Biochemist: A phenylalanine sits at the end of a helix in this site on our target, the anti-sigma factor antagonist from Caldicellulosiruptor.

The target sequence is: MDFEAIIMEGTLILKIKGELDQYNADRYRLRFDMKIVSPEVQKVVIDISELSFMDSSGVGFLVGRFRTAKAFAKELVLVCNSNYINKLLSTCGIEKLIKKYTTIEEALS

The starting minibinder, of 76 residues, is: PPVTDANAKSDAREAISILKAYLAMVKADPGDKEKRRRLRRLFGYFMEVRGPSGTYQRNLTPEQKRVIAEIKRVLA

Here is the predicted structure of the unmutated complex.
């Protein structure tokens, strides 16, 4: 798993690549939380469009990041244009908890 | 795969930098209960989230340890 982080005008954009499983969720939890809670960040966009794999541990990772953001009064939304990943998210009901967009442009407007 | 010393130092540096920022905000406005609550929550999270071996604590510099001690004093 790899990721890119960009901060633009108080918005943190986190693009995740590769596999989001229990192993990677455990390894990246602290690092993601520290970026989310940074004082200059007001909104977080997590783009999971380039994930090649995600399981239930990955869904838990996303819910956990949403809970961290909410605890620090930050907005967190998802971006995903992958049909496979979007079906998994819908099955878990995550879209009722976390707003999801198809593109980063939509998430930023 | 285990957290390396280089990765642990980088993660600790970033976390301590964030904690310092929240500490500074609390000290600049001591009456702001919300900023104090956020500092307390973030500090608790940092102190709880460490590898099974305590890798993050092993790689703290003396200055970083002083930041932790000051946060403890402010939150007491």
């Amino acid at each position: 798993m790899d990721f890119e982080a960009i901060i633009m005008e108080g918005t943190l954009i986190l693009k995740i690549k590769g596999e989001l499983d229990q192993y990677n969720a455990d390894r990246y939890r602290l690092r993601f939380d520290m970026k989310i809670v940074s004082p200059e960040v007001q909104k977080v966009v997590i783009d999971i469009s380039e994930l090649s794999f995600m399981d239930s541990s990955g869904v838990g990772f996303l819910v956990g990041r949403f809970r961290t953001a909410k605890a620090f009064a930050k907005e967190l939304v998802l971006v995903c244009n992958s049909n496979y990943i979007n079906k998994l998210l819908s099955t878990c009901g995550i879209e009722k908890l976390i707003k999801k967009y198809t593109t980063i442009e939509e998430a930023l407007s | 795969p285990p957290v390396t010393d280089a990765n642990a130092k980088s993660d600790a540096r970033e976390a301590i930098s964030i904690l310092k920022a929240y500490l500074a905000m609390v000290k600049a406005d001591p009456g702001d209960k919300e900023k104090r609550r956020r500092l307390r929550r973030l500090f608790g999270y940092f102190m709880e989230v460490r590898g099974p071996s305590g890798t993050y604590q092993r790689n703290l510099t003396p200055e970083q340890k002083r930041v932790i001690a000051e946060i403890k004093r402010v939150l007491a």

How do they meet?

Structural biologist: Every structure and binding outcome here comes from computation, not experiment. That phenylalanine is target F72, which joins L30, M34, V37 and P39 in a nonpolar surface bordered by charges. The binder covers it mainly with helices 1 and 2. We compare each variant with the reference, meaning the best design so far.

Biochemist: What happens with binder substitutions Y to A at position 22 and L to F at position 42?

Structural biologist: Predicted affinity decreases sharply, and no reliable pose emerges. In the reference, Y22 on helix 1 hydrogen-bonds to the target's V37 backbone and rests against P39 and F72. L42 on helix 2 meets target V37 and F72. Alanine removes a ring, while phenylalanine may crowd the site.

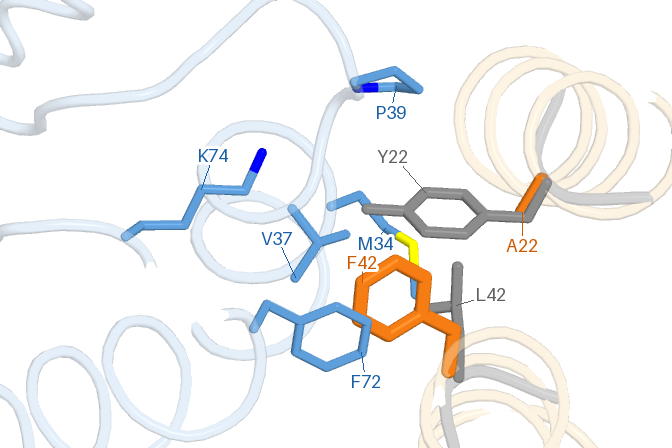
Y to A at position 22 and L to F at position 42 on the reference pose, with old side chains gray, new ones orange, and target V37, P39 and F72 blue. Only one of the repeated predictions is pictured each time, with dashes for its possible hydrogen bonds; some don't hold up in repeat predictions, and the text doesn't count them.

Biochemist: And D to E at position 11, with L to Y at position 42?

Structural biologist: Predicted affinity is much lower, with the binder's placement uncertain. Glutamate keeps the charge behind D11's salt bridge to target R31, so I suspect the bulky tyrosine, though neither substitution is isolated.

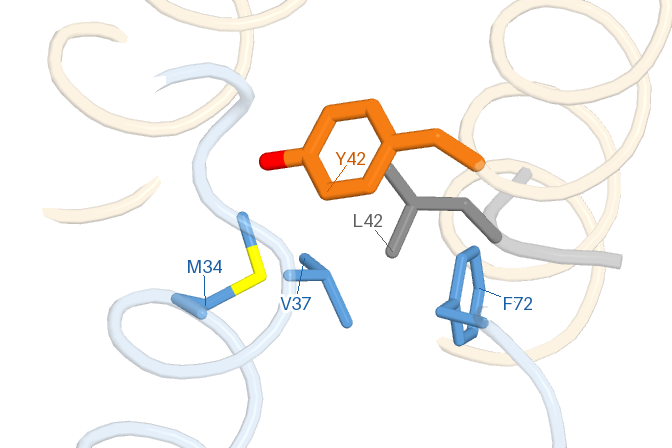
L to Y at position 42, beside target M34, V37 and F72.

Biochemist: What about E to K at position 14 and R to E at position 38?

Structural biologist: Predicted affinity decreases greatly, leaving no dependable complex. Binder E14 normally pairs with target K35, which lysine could repel. R38 lies against target F72, which the shorter glutamate may cover poorly.

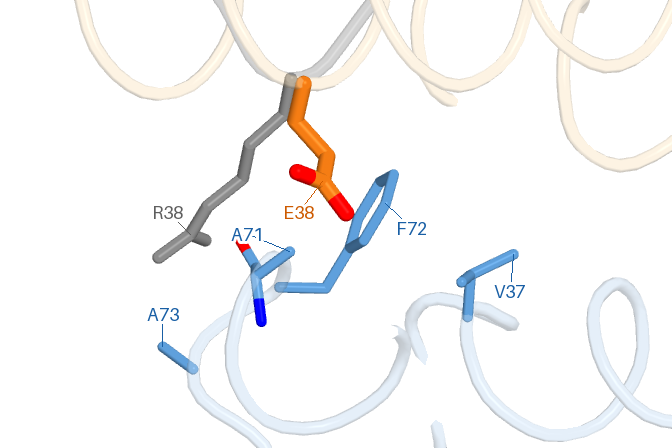
R to E at position 38 on the reference pose, near target A71 and F72.

Biochemist: Suppose it is E to W at position 14 and R to I at position 38?

Structural biologist: Again predicted affinity is far lower, and the pose is unresolved. Tryptophan cannot form the salt bridge, and branched isoleucine lacks arginine's reach. Either could matter.

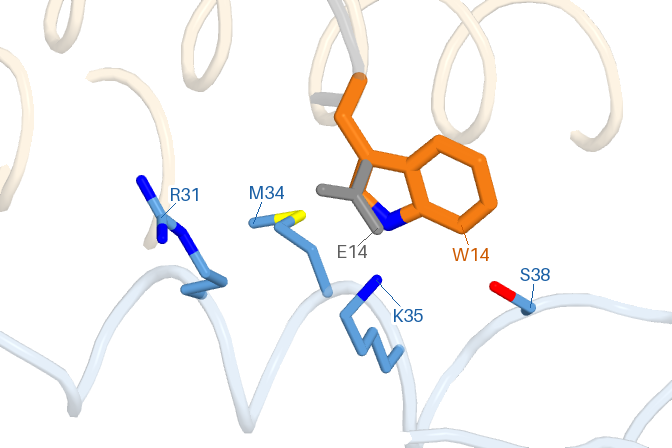
E to W at position 14 on the reference pose, near target R31 and K35.

Biochemist: How about M to L at position 25 and Y to R at position 45?

Structural biologist: Predicted affinity decreases, without a trustworthy pose. In the reference, M25 touches target P39, while Y45 covers target L30, D33 and M34 and hydrogen-bonds to D33. Arginine might suit the aspartate but not its nonpolar neighbors.

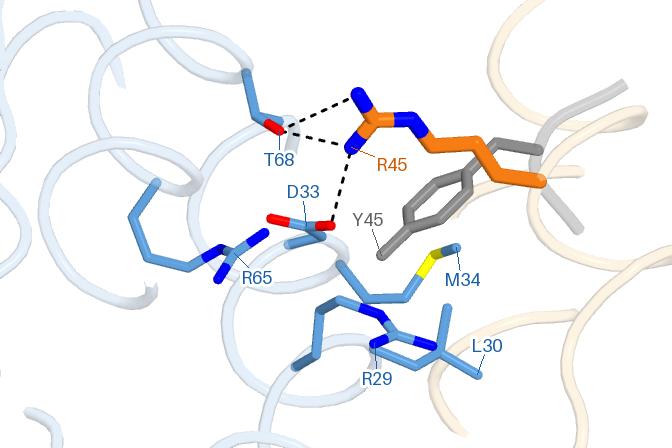
Y to R at position 45, beside target L30, D33 and M34.

Biochemist: And E to K at position 14 with Y to F at position 45?

Structural biologist: Predicted affinity is much lower, and the new contacts are unclear. Phenylalanine lacks the hydroxyl for bonding to target D33, and lysine again puts a positive charge opposite target K35.

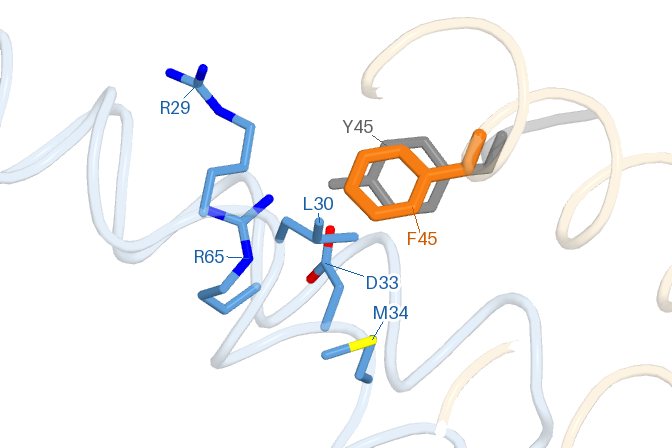
Y to F at position 45, beside target L30, D33 and M34.

Biochemist: What does Y to Q at position 22 do alone?

Structural biologist: Predicted affinity decreases steeply, and the binder finds no convincing placement. Glutamine can hydrogen-bond too, so I infer that tyrosine's reach and aromatic packing against target P39 and F72 matter.

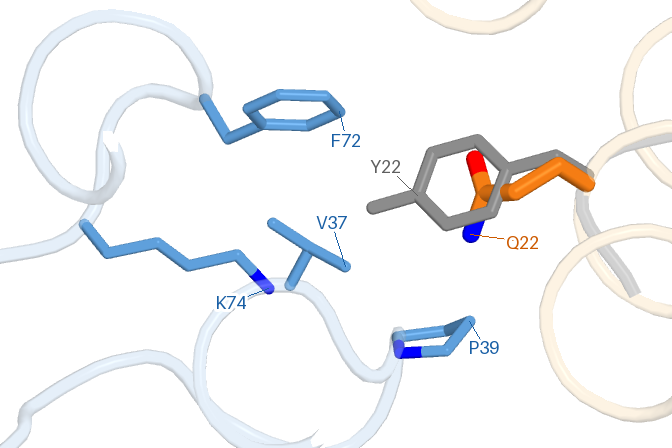
Y to Q at position 22 on the reference pose, near target V37, P39 and F72.

Biochemist: And R to I at position 41?

Structural biologist: Predicted affinity is essentially unchanged. This helix 2 position keeps contact with target F72 but loses A71. Binder Y45's hydrogen bond to target D33 also disappears, suggesting it is dispensable. The starting design remains the reference.

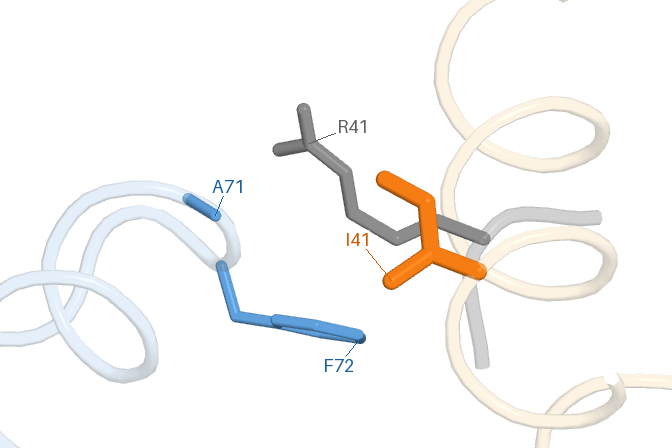
R to I at position 41, beside target A71 and F72.

Biochemist: What about V to L at position 3?

Structural biologist: Predicted affinity increases, making this the reference. Valine, in the binder's opening loop, has no consistent partner. The longer leucine reaches target R27, plausibly using the arginine's nonpolar stem, and binder D11 gains packing against target R31.

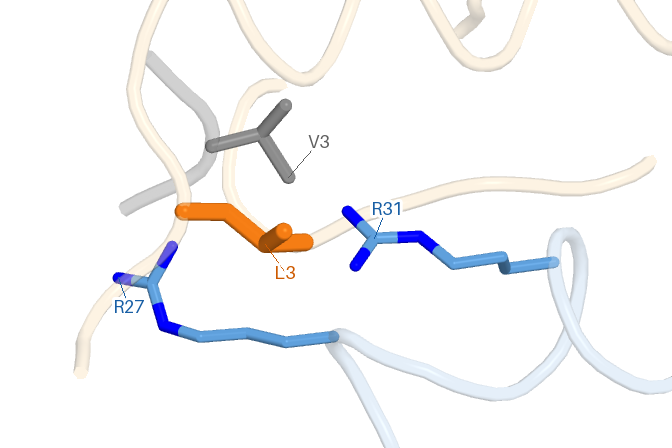
V to L at position 3, with the old binder laid onto the new pose, near target R27 and R31.

Biochemist: Then L to E at position 3, with L to Y at position 42?

Structural biologist: Predicted affinity is far lower, with no reliable pose. Glutamate replaces the leucine touching target R27. Tyrosine may again be too large where L42 meets target M34, V37 and F72.

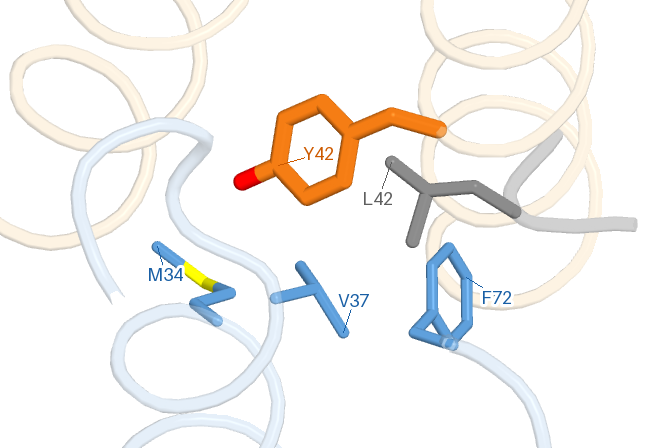
L to Y at position 42, near target M34, V37 and F72.

Biochemist: And Y to L at position 45, with G to P at position 54?

Structural biologist: Predicted affinity increases greatly, and both substitutions enter the reference. The pose shifts, and L45 lies against target R29, L30 and D33, giving up tyrosine's hydrogen bond and M34 contact. Binder L19 now meets target M34, E14 packs against K35, and P1 makes a backbone hydrogen bond to R27. Binder L3 loses target R27, and D11 loses R31.

Position 54, in helix 3, has no consistent target contact before or after. Leucine may let the binder reseat, or proline may restrain its backbone, but I cannot separate their effects.

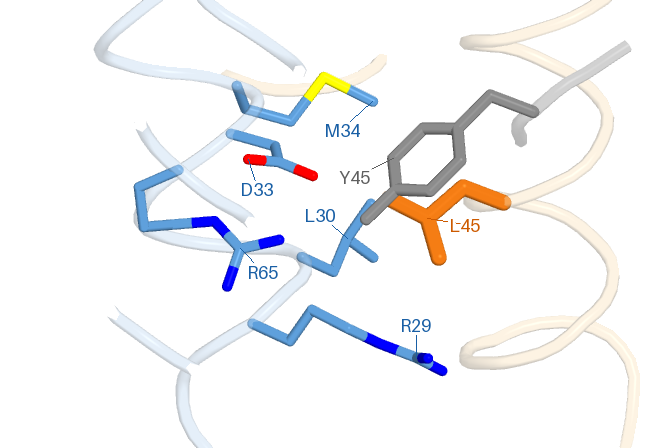
Y to L at position 45, beside target R29, L30 and D33.

Biochemist: What follows from P to E at position 1 and R to F at position 38?

Structural biologist: A large decrease in predicted affinity. E1 only grazes target Y23 and R27, losing the backbone hydrogen bond. F38 still meets target F72 but cannot reproduce arginine's bond to the A71 backbone. Binder E14 also loses packing against target K35. Aromatic contact apparently cannot cover these losses.

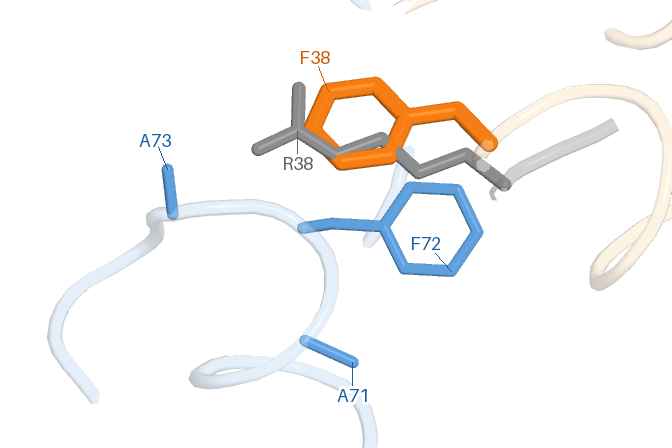
R to F at position 38, beside target A71 and F72.

Biochemist: And P to D at position 1, with E to P at position 34?

Structural biologist: Predicted affinity stays about level, so the reference stands. Position 1 trades its backbone hydrogen bond from target R27 to Y23. Binder E34 only brushes target A71, so proline's lack of contact probably costs little.

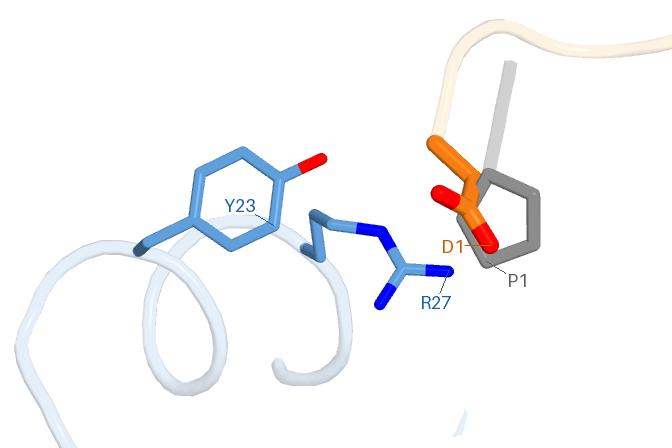
P to D at position 1, near target Y23 and R27.

Biochemist: What about P to W at position 1 and I to Y at position 18?

Structural biologist: Predicted affinity decreases sharply, and the pose becomes uncertain. I18 on helix 1 sits against target M34, where tyrosine may not fit. Tryptophan could also disturb the loop's bond to target R27.

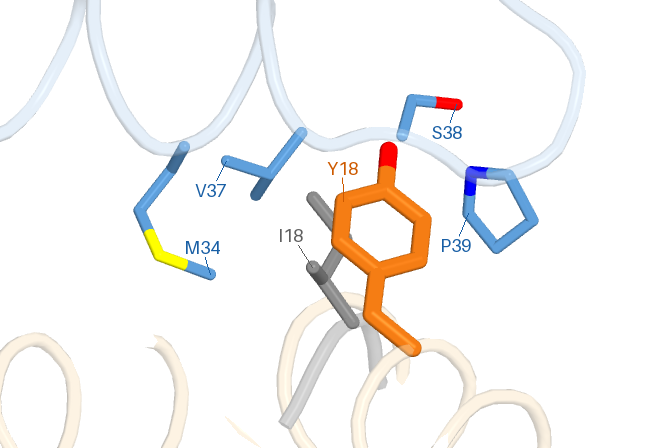
I to Y at position 18, near target M34 and S38.

Biochemist: And A to V at position 15, with M to I at position 25?

Structural biologist: Predicted affinity is lower. V15 keeps alanine's contact with target M34, but I25 loses P39. Binder F46 leaves target L30 and M34, while P1 swaps its hydrogen bond for packing and L42 gains target F72. The branched replacements may disturb how helix 1 sits.

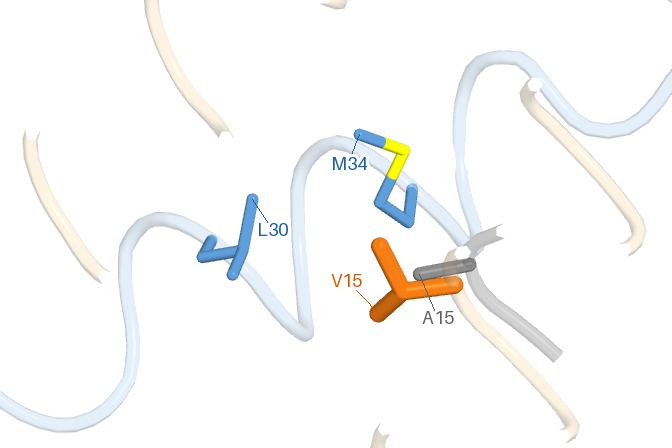
A to V at position 15, beside target L30 and M34.

Biochemist: How about L to A at position 42 and R to V at position 50?

Structural biologist: Predicted affinity is higher, and both are kept. A42 touches target F72 instead of M34 and V37, while V50 only skims L30, which arginine lies against. Binder L3 and N7 gain packing on target R27, and P1's backbone bond moves to Y23. Binder L45 loses target L30, and F46 loses M34. Smaller side chains may let the binder settle, though the contacts do not single out either substitution.

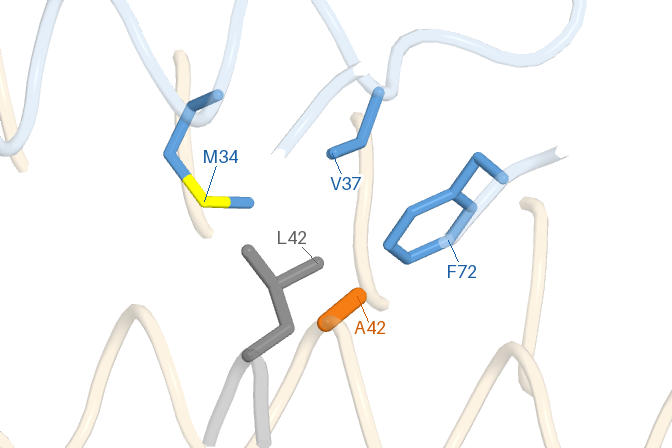
L to A at position 42, near target M34, V37 and F72.

Biochemist: Which design ranks highest overall?

Structural biologist: That one, with predicted affinity far higher than the start's and a confidently modelled interface. It carries L3, A42, L45, V50 and P54.

Its sequence is: PPLTDANAKSDAREAISILKAYLAMVKADPGDKEKRRRLRRAFGLFMEVVGPSPTYQRNLTPEQKRVIAEIKRVLA

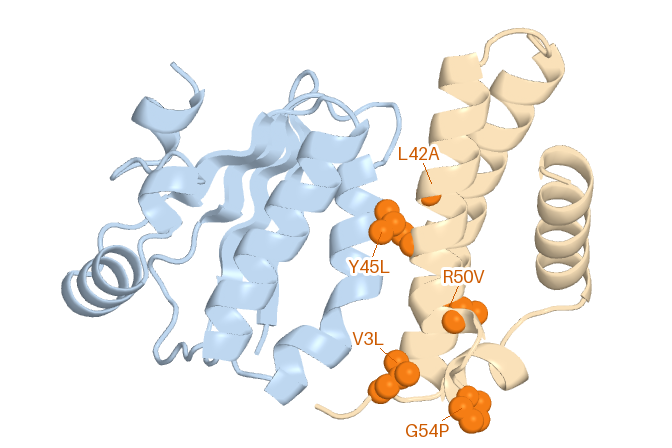
The whole final complex, with the target pale blue, the binder pale orange, and side chains differing from the start as orange spheres.

Biochemist: So what does this target want from a binder?

Structural biologist: The predictions most clearly favor tyrosine at binder position 22, joining the target's V37 backbone to P39 and F72, and leucine over valine at position 3, beside target R27. The favored design covers target M34 with nonpolar A15, I18 and L19, P39 with M25, and L30 with F46, V49 and Y56. Binder R38 supplies both packing and a backbone hydrogen bond at target F72. Acidic residues answer the target's basic rim: binder D11 pairs with R27 and R31, E14 with K35, and E48 with R29.

Paired substitutions give less certain advice. They favor alanine at 42 alongside valine at 50, and leucine at 45 alongside proline at 54. They argue against aromatics at 18 or 42, branched replacements at 15 and 25 together, and giving up E14 or R38.